Researcher: The target is a DUF7147 family protein from Shouchella, possibly just one domain of it. Where does our nanobody sit?

Modeller: On a helical face with both hydrophobic and polar side chains. All the structures and binding effects here are computed predictions, not laboratory measurements.

Researcher: The target sequence is: MNQRVIKLGNGYADFFELMELAVTNQSRLIACFQLQTLDGRHSLGIVLKPAKHPSTFMPIYLCLEGFKPDSKRVHQFQDFANQEGHTLHTIAVKSLDLFYDEDQYTRYLIGLLRSQRVIPPMA

The starting nanobody, numbered sequentially rather than by an antibody scheme, is: QVQLQESGGGLVQPGGSLRLSCAASGSGSKKQFAGWYRQAPGKQREPVAISLSETLSLYAEPVKGRFTISRDNAQNKVYLQMNSLKPEDTAVYYCWLNERGSPPKSWGQGTQVTVSS

Predicted structure:
């Protein structure tokens, strides 16, 4: 099963989109996670099961590095995850800045999410 | 199965206010999420407001600070208070409800909001 990171951006409108995806696809929501860089930049993400047919991948929607740890949006995301009964996975990560390109970052992130059991391994 | 009926639309001047109402029937008070979408002529349906809980709501950027979503779970109703209306708010407005573990199944017929001089 293919796993794809879909980057949404890092502003309020993108956070609204992340949350709208989560609530309208609640039956497919399998994980909520946040990423913390050493300098305290947060990313917020959700993992959905593949859509019903035709389905080809497991989407991982991500708002990348646009949030401070105690920001209102981080608290709202944490509250949502608790309300929905999802253990919020908090994962220390390297910053995007340390990668040659976004493709390398995406491969790093997918590997990390698998190792942390946020997403299933590839078969 | 939830049946939805929107009401409260109409013609209003720029700067005016409207209160949209959505009555839900069929399912009880187990609704987890509620929201409002809108569709302007020639545009795709877009989300306007979502209610994540009794105390947590989010809004699309163009309406933030002007619109307020609320719920009355005892009456099985969802509301959208729309203040400081602008011509670009002209659209058909649809409510939705999403029970925990179920996707939204259907839309209501919508209610037309027209903001013009």
């Amino acid at each position: 099963m293919n796993q794809r990171v879909i980057k949404l951006g890092n502003g309020y409108a993108d956070f609204f989109e992340l949350m709208e995806l989560a609530v309208t696809n609640q039956s497919r929501l399998i994980a909520c996670f946040q990423l913390q860089t050493l300098d305290g930049r947060h990313s917020l993400g959700i993992v959905l099961k593949p859509a019903k047919h035709p389905s080809t991948f497991m989407p991982i929607y991500l708002c990348l590095e646009g949030f401070k740890p105690d920001s209102k949006r981080v608290h709202q995301f944490q509250d949502f995850a608790n309300q929905e009964g999802h253990t919020l996975h908090t994962i220390a990560v390297k910053s995007l800045d340390l990668f040659y390109d976004e493709d390398q970052y995406t491969r790093y992130l997918i590997g990390l999410l698998r190792s942390q059991r946020v997403i299933p391994p590839m078969a | 199965q939830v049946q939805l009926q929107e009401s409260g639309g109409g013609l209003v001047q720029p700067g005016g206010s409207l209160r949209l109402s959505c009555a839900a029937s069929g399912s009880g008070s187990k609704k987890q999420f509620a929201g409002w979408y809108r569709q302007a002529p020639g545009k795709q349906r877009e989300p306007v407001a979502i209610s994540l809980s009794e105390t947590l709501s989010l809004y699309a950027e163009p309406v933030k600070g002007r619109f307020t979503i609320s719920r009355d779970n005892a009456q099985n109703k969802v509301y959208l208070q729309m203040n400081s209306l602008k011509p670009e708010d002209t659209a058909v407005y649809y409510c939705w409800l999403n029970e925990r573990g179920s996707p939204p199944k259907s839309w209501g017929q919508g209610t037309q909001v027209t903001v013009s001089s």

Modeller: The target's Phe15, Phe16, Met19, Val23 and Phe80 form a hydrophobic patch, bordered by Glu20, Gln26, Gln76, Gln83 and Glu84. The binder covers it with its CDR loops and some framework. Each mutant is made from, and compared with, the best design so far, the incumbent.

Researcher: The binder's Phe33, in CDR1, rests against the target's Val23, Gln26, Phe80 and Glu84, while Ser102, in CDR3, grazes Ser27. Does Phe33→Lys/Ser102→Gly improve or worsen predicted binding?

Modeller: It worsens it. Lys33 forms a salt bridge with Glu84 but leaves Val23 and Phe80, and neighbouring contacts loosen. The charge pair probably cannot replace the ring's hydrophobic contact, though the glycine may contribute.

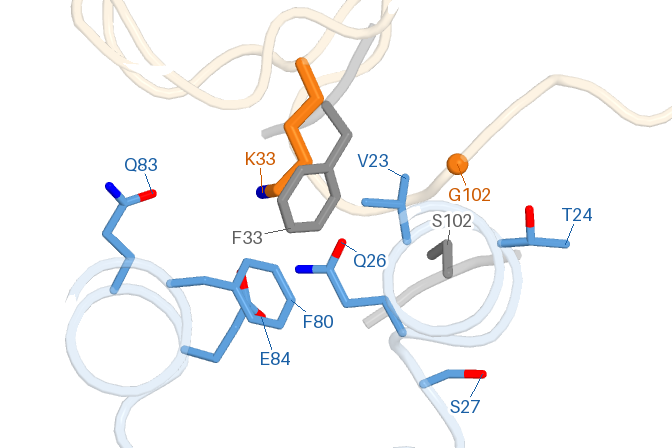
Phe33→Lys/Ser102→Gly near Val23, Phe80 and Glu84, with old side chains gray, new ones orange and target residues blue. Only one of the repeated predictions is pictured each time, with dashes for its possible hydrogen bonds; the text follows the consensus of the predictions, so the two can differ.

Researcher: Ser53, in CDR2, only brushes the target's Gln83. Is my colleague right to expect poorer binding from Ser53→Ala?

Modeller: Yes, the prediction is poorer. Alanine brushes Gln83 too, so the contacts don't explain it. Perhaps the serine hydroxyl helps shape the loop.

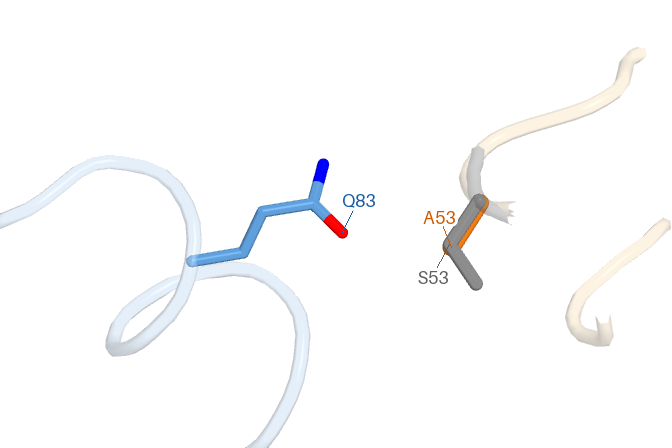
Ser53→Ala beside the target's Gln83.

Researcher: Lys105, in CDR3, has no lasting contact with the target. Does Lys105→Arg reduce the modelled hold?

Modeller: No, the hold is about the same. Arginine keeps the positive charge and finds no steady partner either. The starting design remains the incumbent.

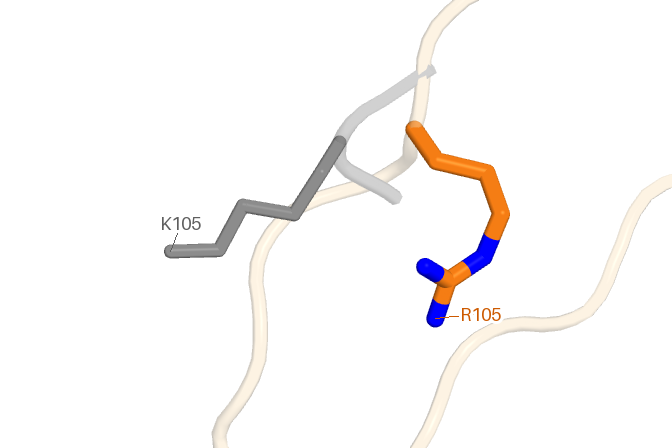
Lys105→Arg, with no target residue near enough to draw.

Researcher: Leu56, in CDR2, lies against the target's Gln76. Is Leu56→Asn predicted to help or hurt?

Modeller: It helps, and becomes the incumbent. Asn56 hydrogen-bonds to the side chain and backbone of Gln76, and the binder's Ser57 backbone now bonds to Gln76 too. A small amide seems to suit this polar edge, even though some contact with Met19 and Val23 is lost.

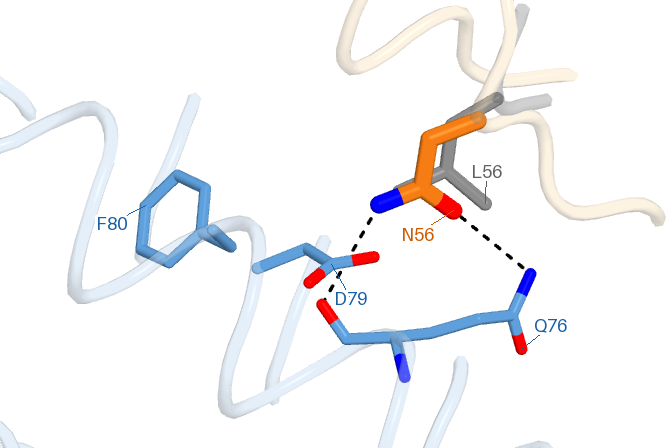
Leu56→Asn by the target's Gln76, Asp79 and Phe80.

Researcher: In CDR2, Leu52 touches the target's Met19 and Phe80 and bonds through its backbone to Gln83, while Leu58 covers Phe15, Phe16 and Met19. Pro103, in CDR3, has no steady partner. Would Leu52→Ile/Leu58→Val/Pro103→Thr bind more poorly, as my colleague suspects?

Modeller: No, it is predicted to bind more strongly, and all three edits carry forward. Ile52 keeps Phe80 and Gln83 but loses Met19, Val58 keeps leucine's partners, and Thr103 stays free. The beta-branched residues may steady the loops, but the contacts show no cause and no edit is isolated.

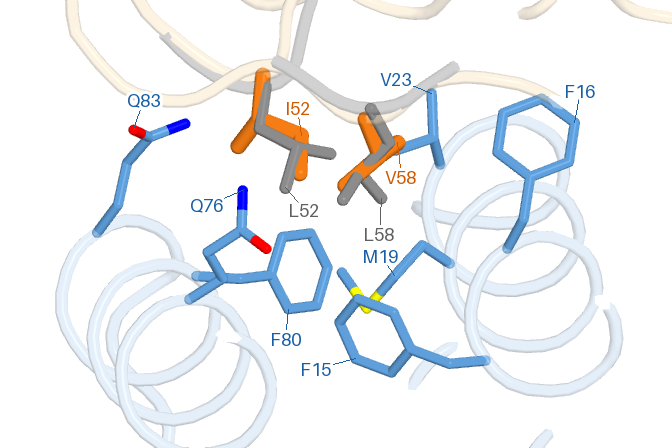
Leu52→Ile and Leu58→Val facing the target's Phe15, Phe16, Met19 and Phe80.

Researcher: Phe33 still meets the target's Val23, Gln26, Phe80 and Glu84, and Ser102 now has no steady contact. Does Phe33→Tyr/Ser102→Glu loosen the predicted hold?

Modeller: No, it is essentially unaffected, so the incumbent stays. Tyr33 keeps the ring contacts and adds hydrogen bonds to Gln83 and Glu84, while Glu102 skims Ser27. The bonds may add little, or the glutamate may offset them.

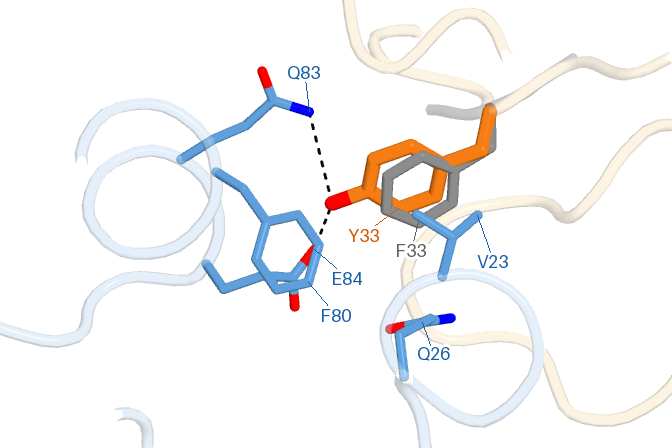
Phe33→Tyr among the target's Val23, Gln26, Phe80, Gln83 and Glu84.

Researcher: Ser53 brushes the target's Gln83, and Asn56 bonds to Gln76. Does Ser53→Thr/Asn56→Pro make computed binding better or worse?

Modeller: Far worse. The binder can no longer be placed reliably, so there are no contacts to read. Proline lacks the amide side chain and restricts the backbone, which may disturb CDR2, but the threonine could matter too.

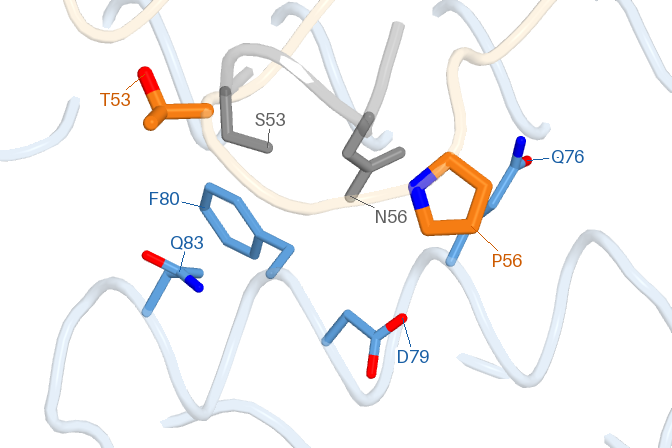
Ser53→Thr/Asn56→Pro with the target's Gln76, Asp79, Phe80 and Gln83.

Researcher: Ser53 is near the target's Gln83, Val58 covers Phe15, Phe16 and Met19, and Thr103 is free. My colleague expects Ser53→Tyr/Val58→Phe/Thr103→His to trail the incumbent. Does it?

Modeller: Yes, by a wide predicted margin. Tyr53 bonds to Glu84, Phe58 reaches Gln76, and His103 bonds to Glu20. Yet Ile52 loses its bond to Gln83, and Asn56 its bond to the Gln76 backbone. The added bulk may push CDR2 out of place.

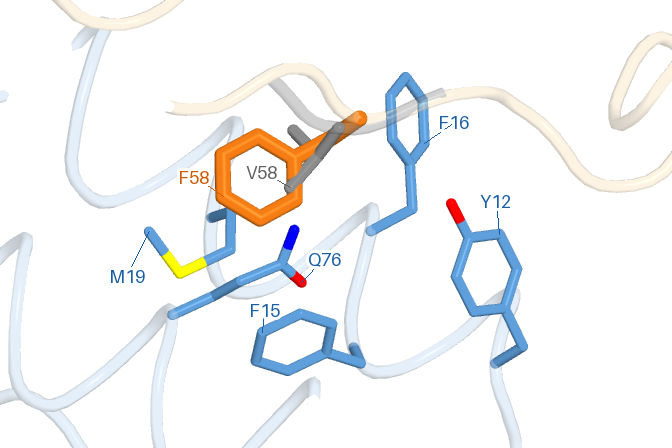
Val58→Phe near the target's Phe15, Phe16, Met19 and Gln76.

Researcher: Ser53, Tyr59 in CDR2 and Gly101 in CDR3 lightly touch the target's Gln83, Phe16 and Gln26, respectively. Does Ser53→Gln/Tyr59→Ile/Gly101→Thr weaken the modelled hold?

Modeller: Yes, greatly. Gln53 leans on Gln83 and the Ile59 backbone bonds to Tyr12, while Thr101 slips off Gln26. These small shifts hardly explain the drop. Replacing the serine or the flexible glycine may strain a loop.

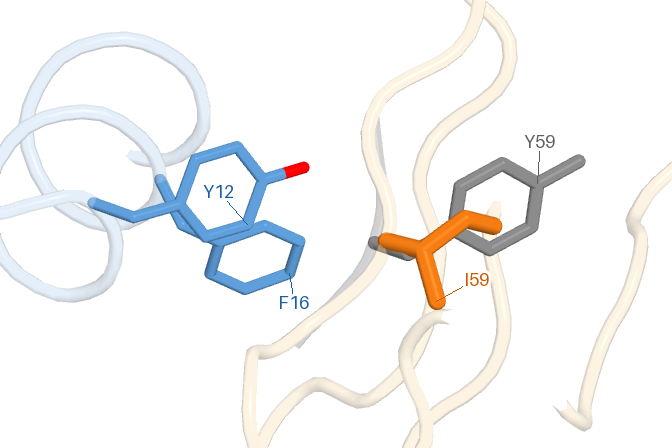
Tyr59→Ile beside the target's Tyr12 and Phe16.

Researcher: With Ser53 by the target's Gln83 and Asn56 bonded to Gln76, does Ser53→Leu/Asn56→Ile improve or worsen the prediction?

Modeller: It worsens it sharply, leaving no trustworthy binding arrangement. Neither hydrophobic side chain can form hydrogen bonds, a plausible cost at this polar edge, though their effects cannot be separated.

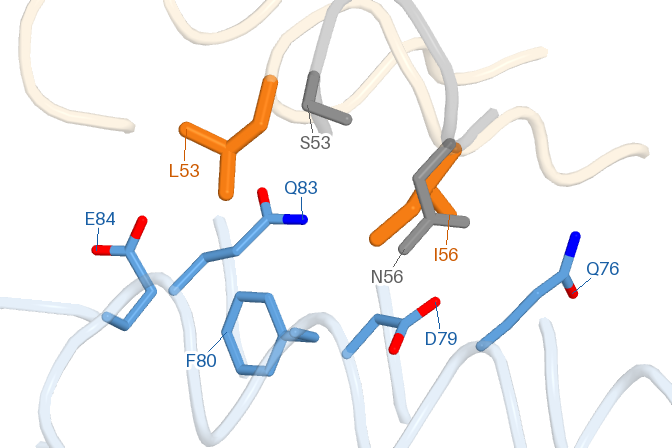
Ser53→Leu/Asn56→Ile with the target's Gln76, Phe80, Gln83 and Glu84.

Researcher: Phe33 sits against the target's Val23, Gln26, Phe80 and Glu84, and Asn98, in CDR3, now just grazes Val23. Is Phe33→Tyr/Asn98→Leu the poorer binder, as my colleague expects?

Modeller: No, it is predicted to be stronger and becomes the incumbent. Tyr33 bonds to Glu84, Leu98 nestles against Val23 and Gln26, and the binder's Glu99 and Gly101 backbones bond to Gln26. Leucine plausibly extends the hydrophobic contact and seats CDR3. Tyr33 brought no gain alongside Glu102, which hints at leucine's importance without isolating it.

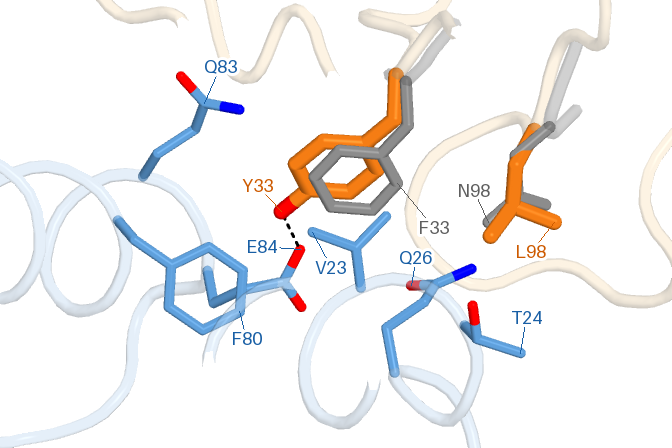
Phe33→Tyr/Asn98→Leu around the target's Val23, Gln26, Phe80 and Glu84.

Researcher: Pro104, in CDR3, makes no steady contact. Does Pro104→Glu reduce the computed hold?

Modeller: No, it is about level, and the incumbent stays. Glu104 also stays clear of the target, which probably explains the tolerance.

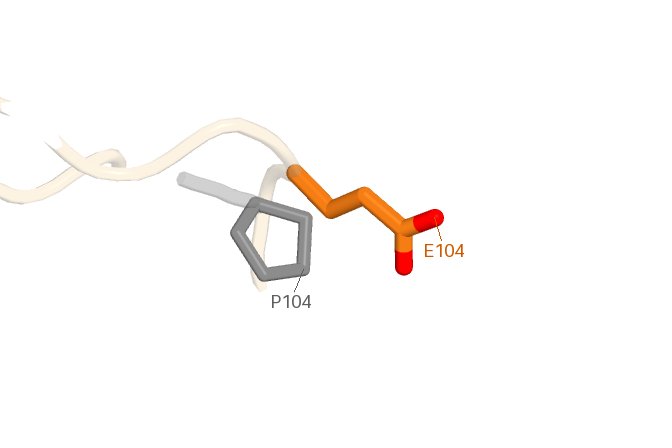
Pro104→Glu, with no target residue close enough to show.

Researcher: Ser57, in CDR2, bonds through its backbone to the target's Gln76, and Tyr59 skims Phe16. Does Ser57→Thr/Tyr59→Ile raise or lower predicted binding?

Modeller: Neither; it looks neutral and is not kept. Both contacts persist, and Val58 picks up Phe15. Neither side chain seems to carry much of the interface, which shifts suspicion for the earlier triple edit's drop toward Gln53 or Thr101.

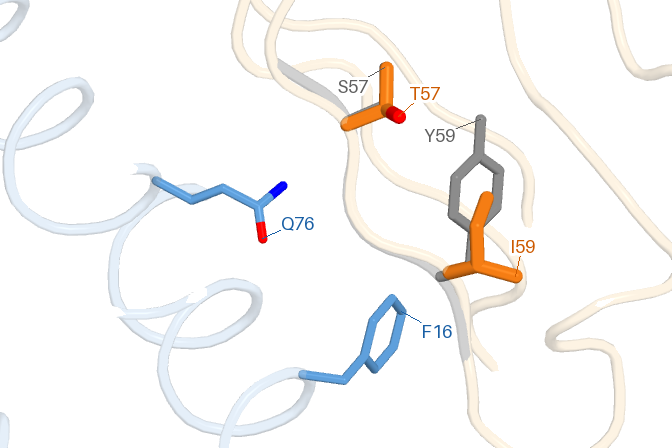
Ser57→Thr/Tyr59→Ile by the target's Phe16 and Gln76.

Researcher: What about Ser57→Thr alone, at that same backbone bond to Gln76? My colleague expects poorer binding.

Modeller: Predicted binding is comparable, so the incumbent stands. Threonine keeps the backbone bond. A salt bridge that the incumbent's Lys105 makes with the target's Glu20 disappears, at no evident cost.

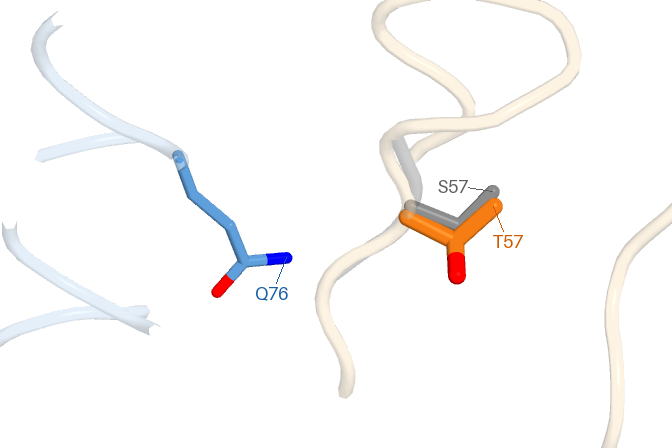
Ser57→Thr next to the target's Gln76.

Researcher: Tyr33 contacts the target's Val23, Gln26, Phe80 and Glu84, and Ile50, in CDR2, touches Phe16, Glu20 and Val23. Does Tyr33→Gln/Ile50→Leu weaken the predicted hold?

Modeller: Yes, by a lot. Gln33 still bonds to Glu84 but loses Gln26 and Phe80, while both Leu50 and Leu98 lose Val23. The hydrophobic centre seems to loosen, though either edit could be responsible.

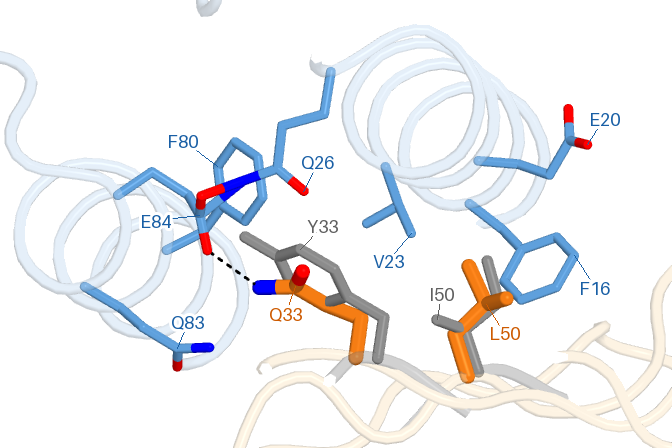
Tyr33→Gln/Ile50→Leu facing the target's Phe16, Val23, Phe80 and Glu84.

Researcher: Tyr33 bonds to the target's Glu84, Tyr59 grazes Phe16, and Leu98 lies against Val23 and Gln26. Does Tyr33→Phe/Tyr59→Arg/Leu98→Thr improve or worsen modelled binding?

Modeller: It worsens it. Phe33 keeps the ring contacts without the hydrogen bond, and the Arg59 backbone bonds to Tyr12. Thr98 has no steady contact, and Lys105 releases Glu20 and Thr24. Threonine may be too short and polar to replace leucine, though it doesn't act alone.

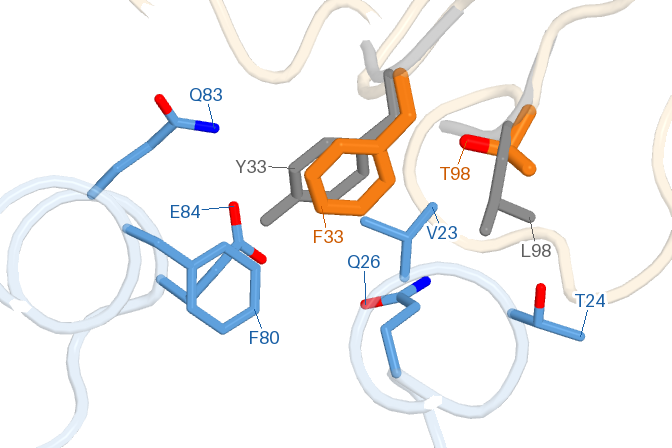
Tyr33→Phe and Leu98→Thr near the target's Val23, Gln26 and Glu84.

Researcher: Asn56 bonds to the side chain and backbone of the target's Gln76. Is my colleague right to expect Asn56→Arg to bind more poorly?

Modeller: Yes, far more poorly in the prediction. Arg56 stretches along His75, Gln76 and Asp79, but loses the hydrogen bonds and forms no salt bridge. Asparagine's short amide apparently fits where a long, charged side chain does not.

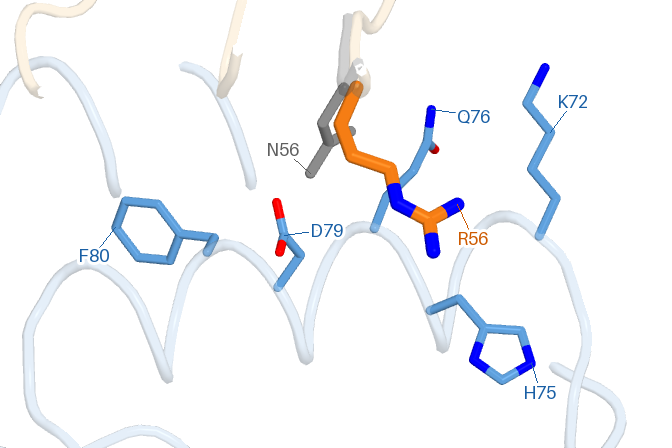
Asn56→Arg beside the target's Lys72, His75, Gln76 and Asp79.

Researcher: Given Asn56's bonds to the target's Gln76 and Tyr59's light touch on Phe16, does Asn56→Ala/Tyr59→Asn reduce the expected hold?

Modeller: Yes, the predicted hold is reduced. Ala56 only skims Gln76 and Asp79, while the Asn59 backbone bonds to Tyr12. Losing the bonds to Gln76 is the likely cost, in line with the other substitutions at 56.

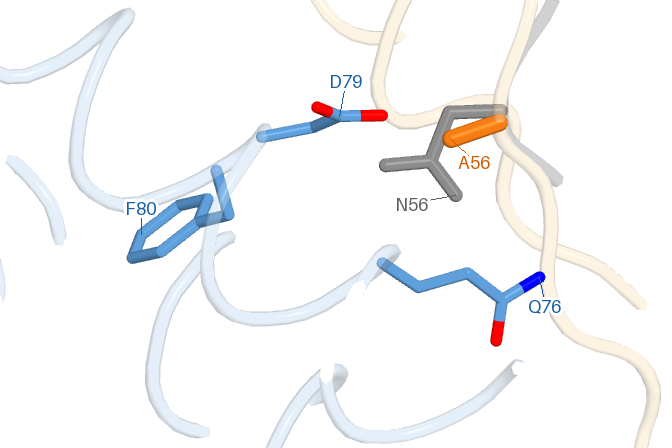
Asn56→Ala by the target's Gln76, Asp79 and Phe80.

Researcher: Which design comes out best overall?

Modeller: The one carrying Phe33→Tyr/Leu52→Ile/Leu56→Asn/Leu58→Val/Asn98→Leu/Pro103→Thr. It is predicted to bind far better than the start, with a confidently modelled interface.

Its sequence is: QVQLQESGGGLVQPGGSLRLSCAASGSGSKKQYAGWYRQAPGKQREPVAISISETNSVYAEPVKGRFTISRDNAQNKVYLQMNSLKPEDTAVYYCWLLERGSTPKSWGQGTQVTVSS

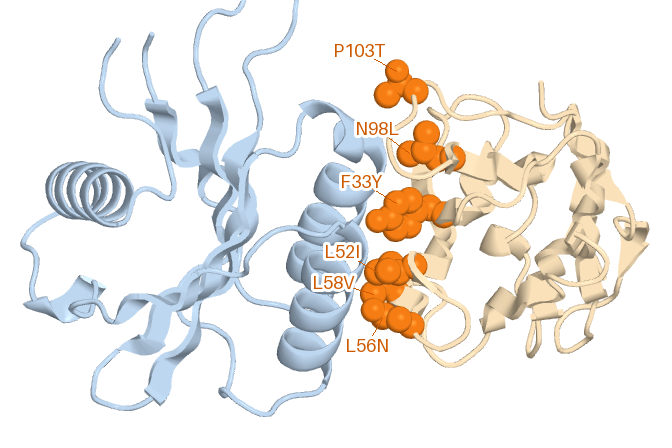
The final complex, with the target pale blue, the binder pale orange and side chains that differ from the start as orange spheres.

Researcher: So what does this target want from a binder?

Modeller: The predictions favor a snug hydrophobic centre with well-placed hydrogen bonds around it. That means an aromatic ring at binder position 33 over the target's Val23 and Phe80, with aliphatic Ile50, Ile52, Val58 and Leu98 covering Phe16, Met19, Val23 and Phe80. At the rim, they favor Asn56 bonding to Gln76, and backbone bonds from the loops to Gln26, Gln76 and Gln83. Framework Tyr37, Pro47 and Ala60 meet Glu20 and Phe16, though none is varied here.

Positions 57, 59, 104 and 105 tolerate at least some change. The predictions argue against losing the ring at 33, replacing Asn56 or crowding CDR2 with bulky residues. They also favor keeping Ser53: despite its faint contact, every mutant that replaces it fares worse.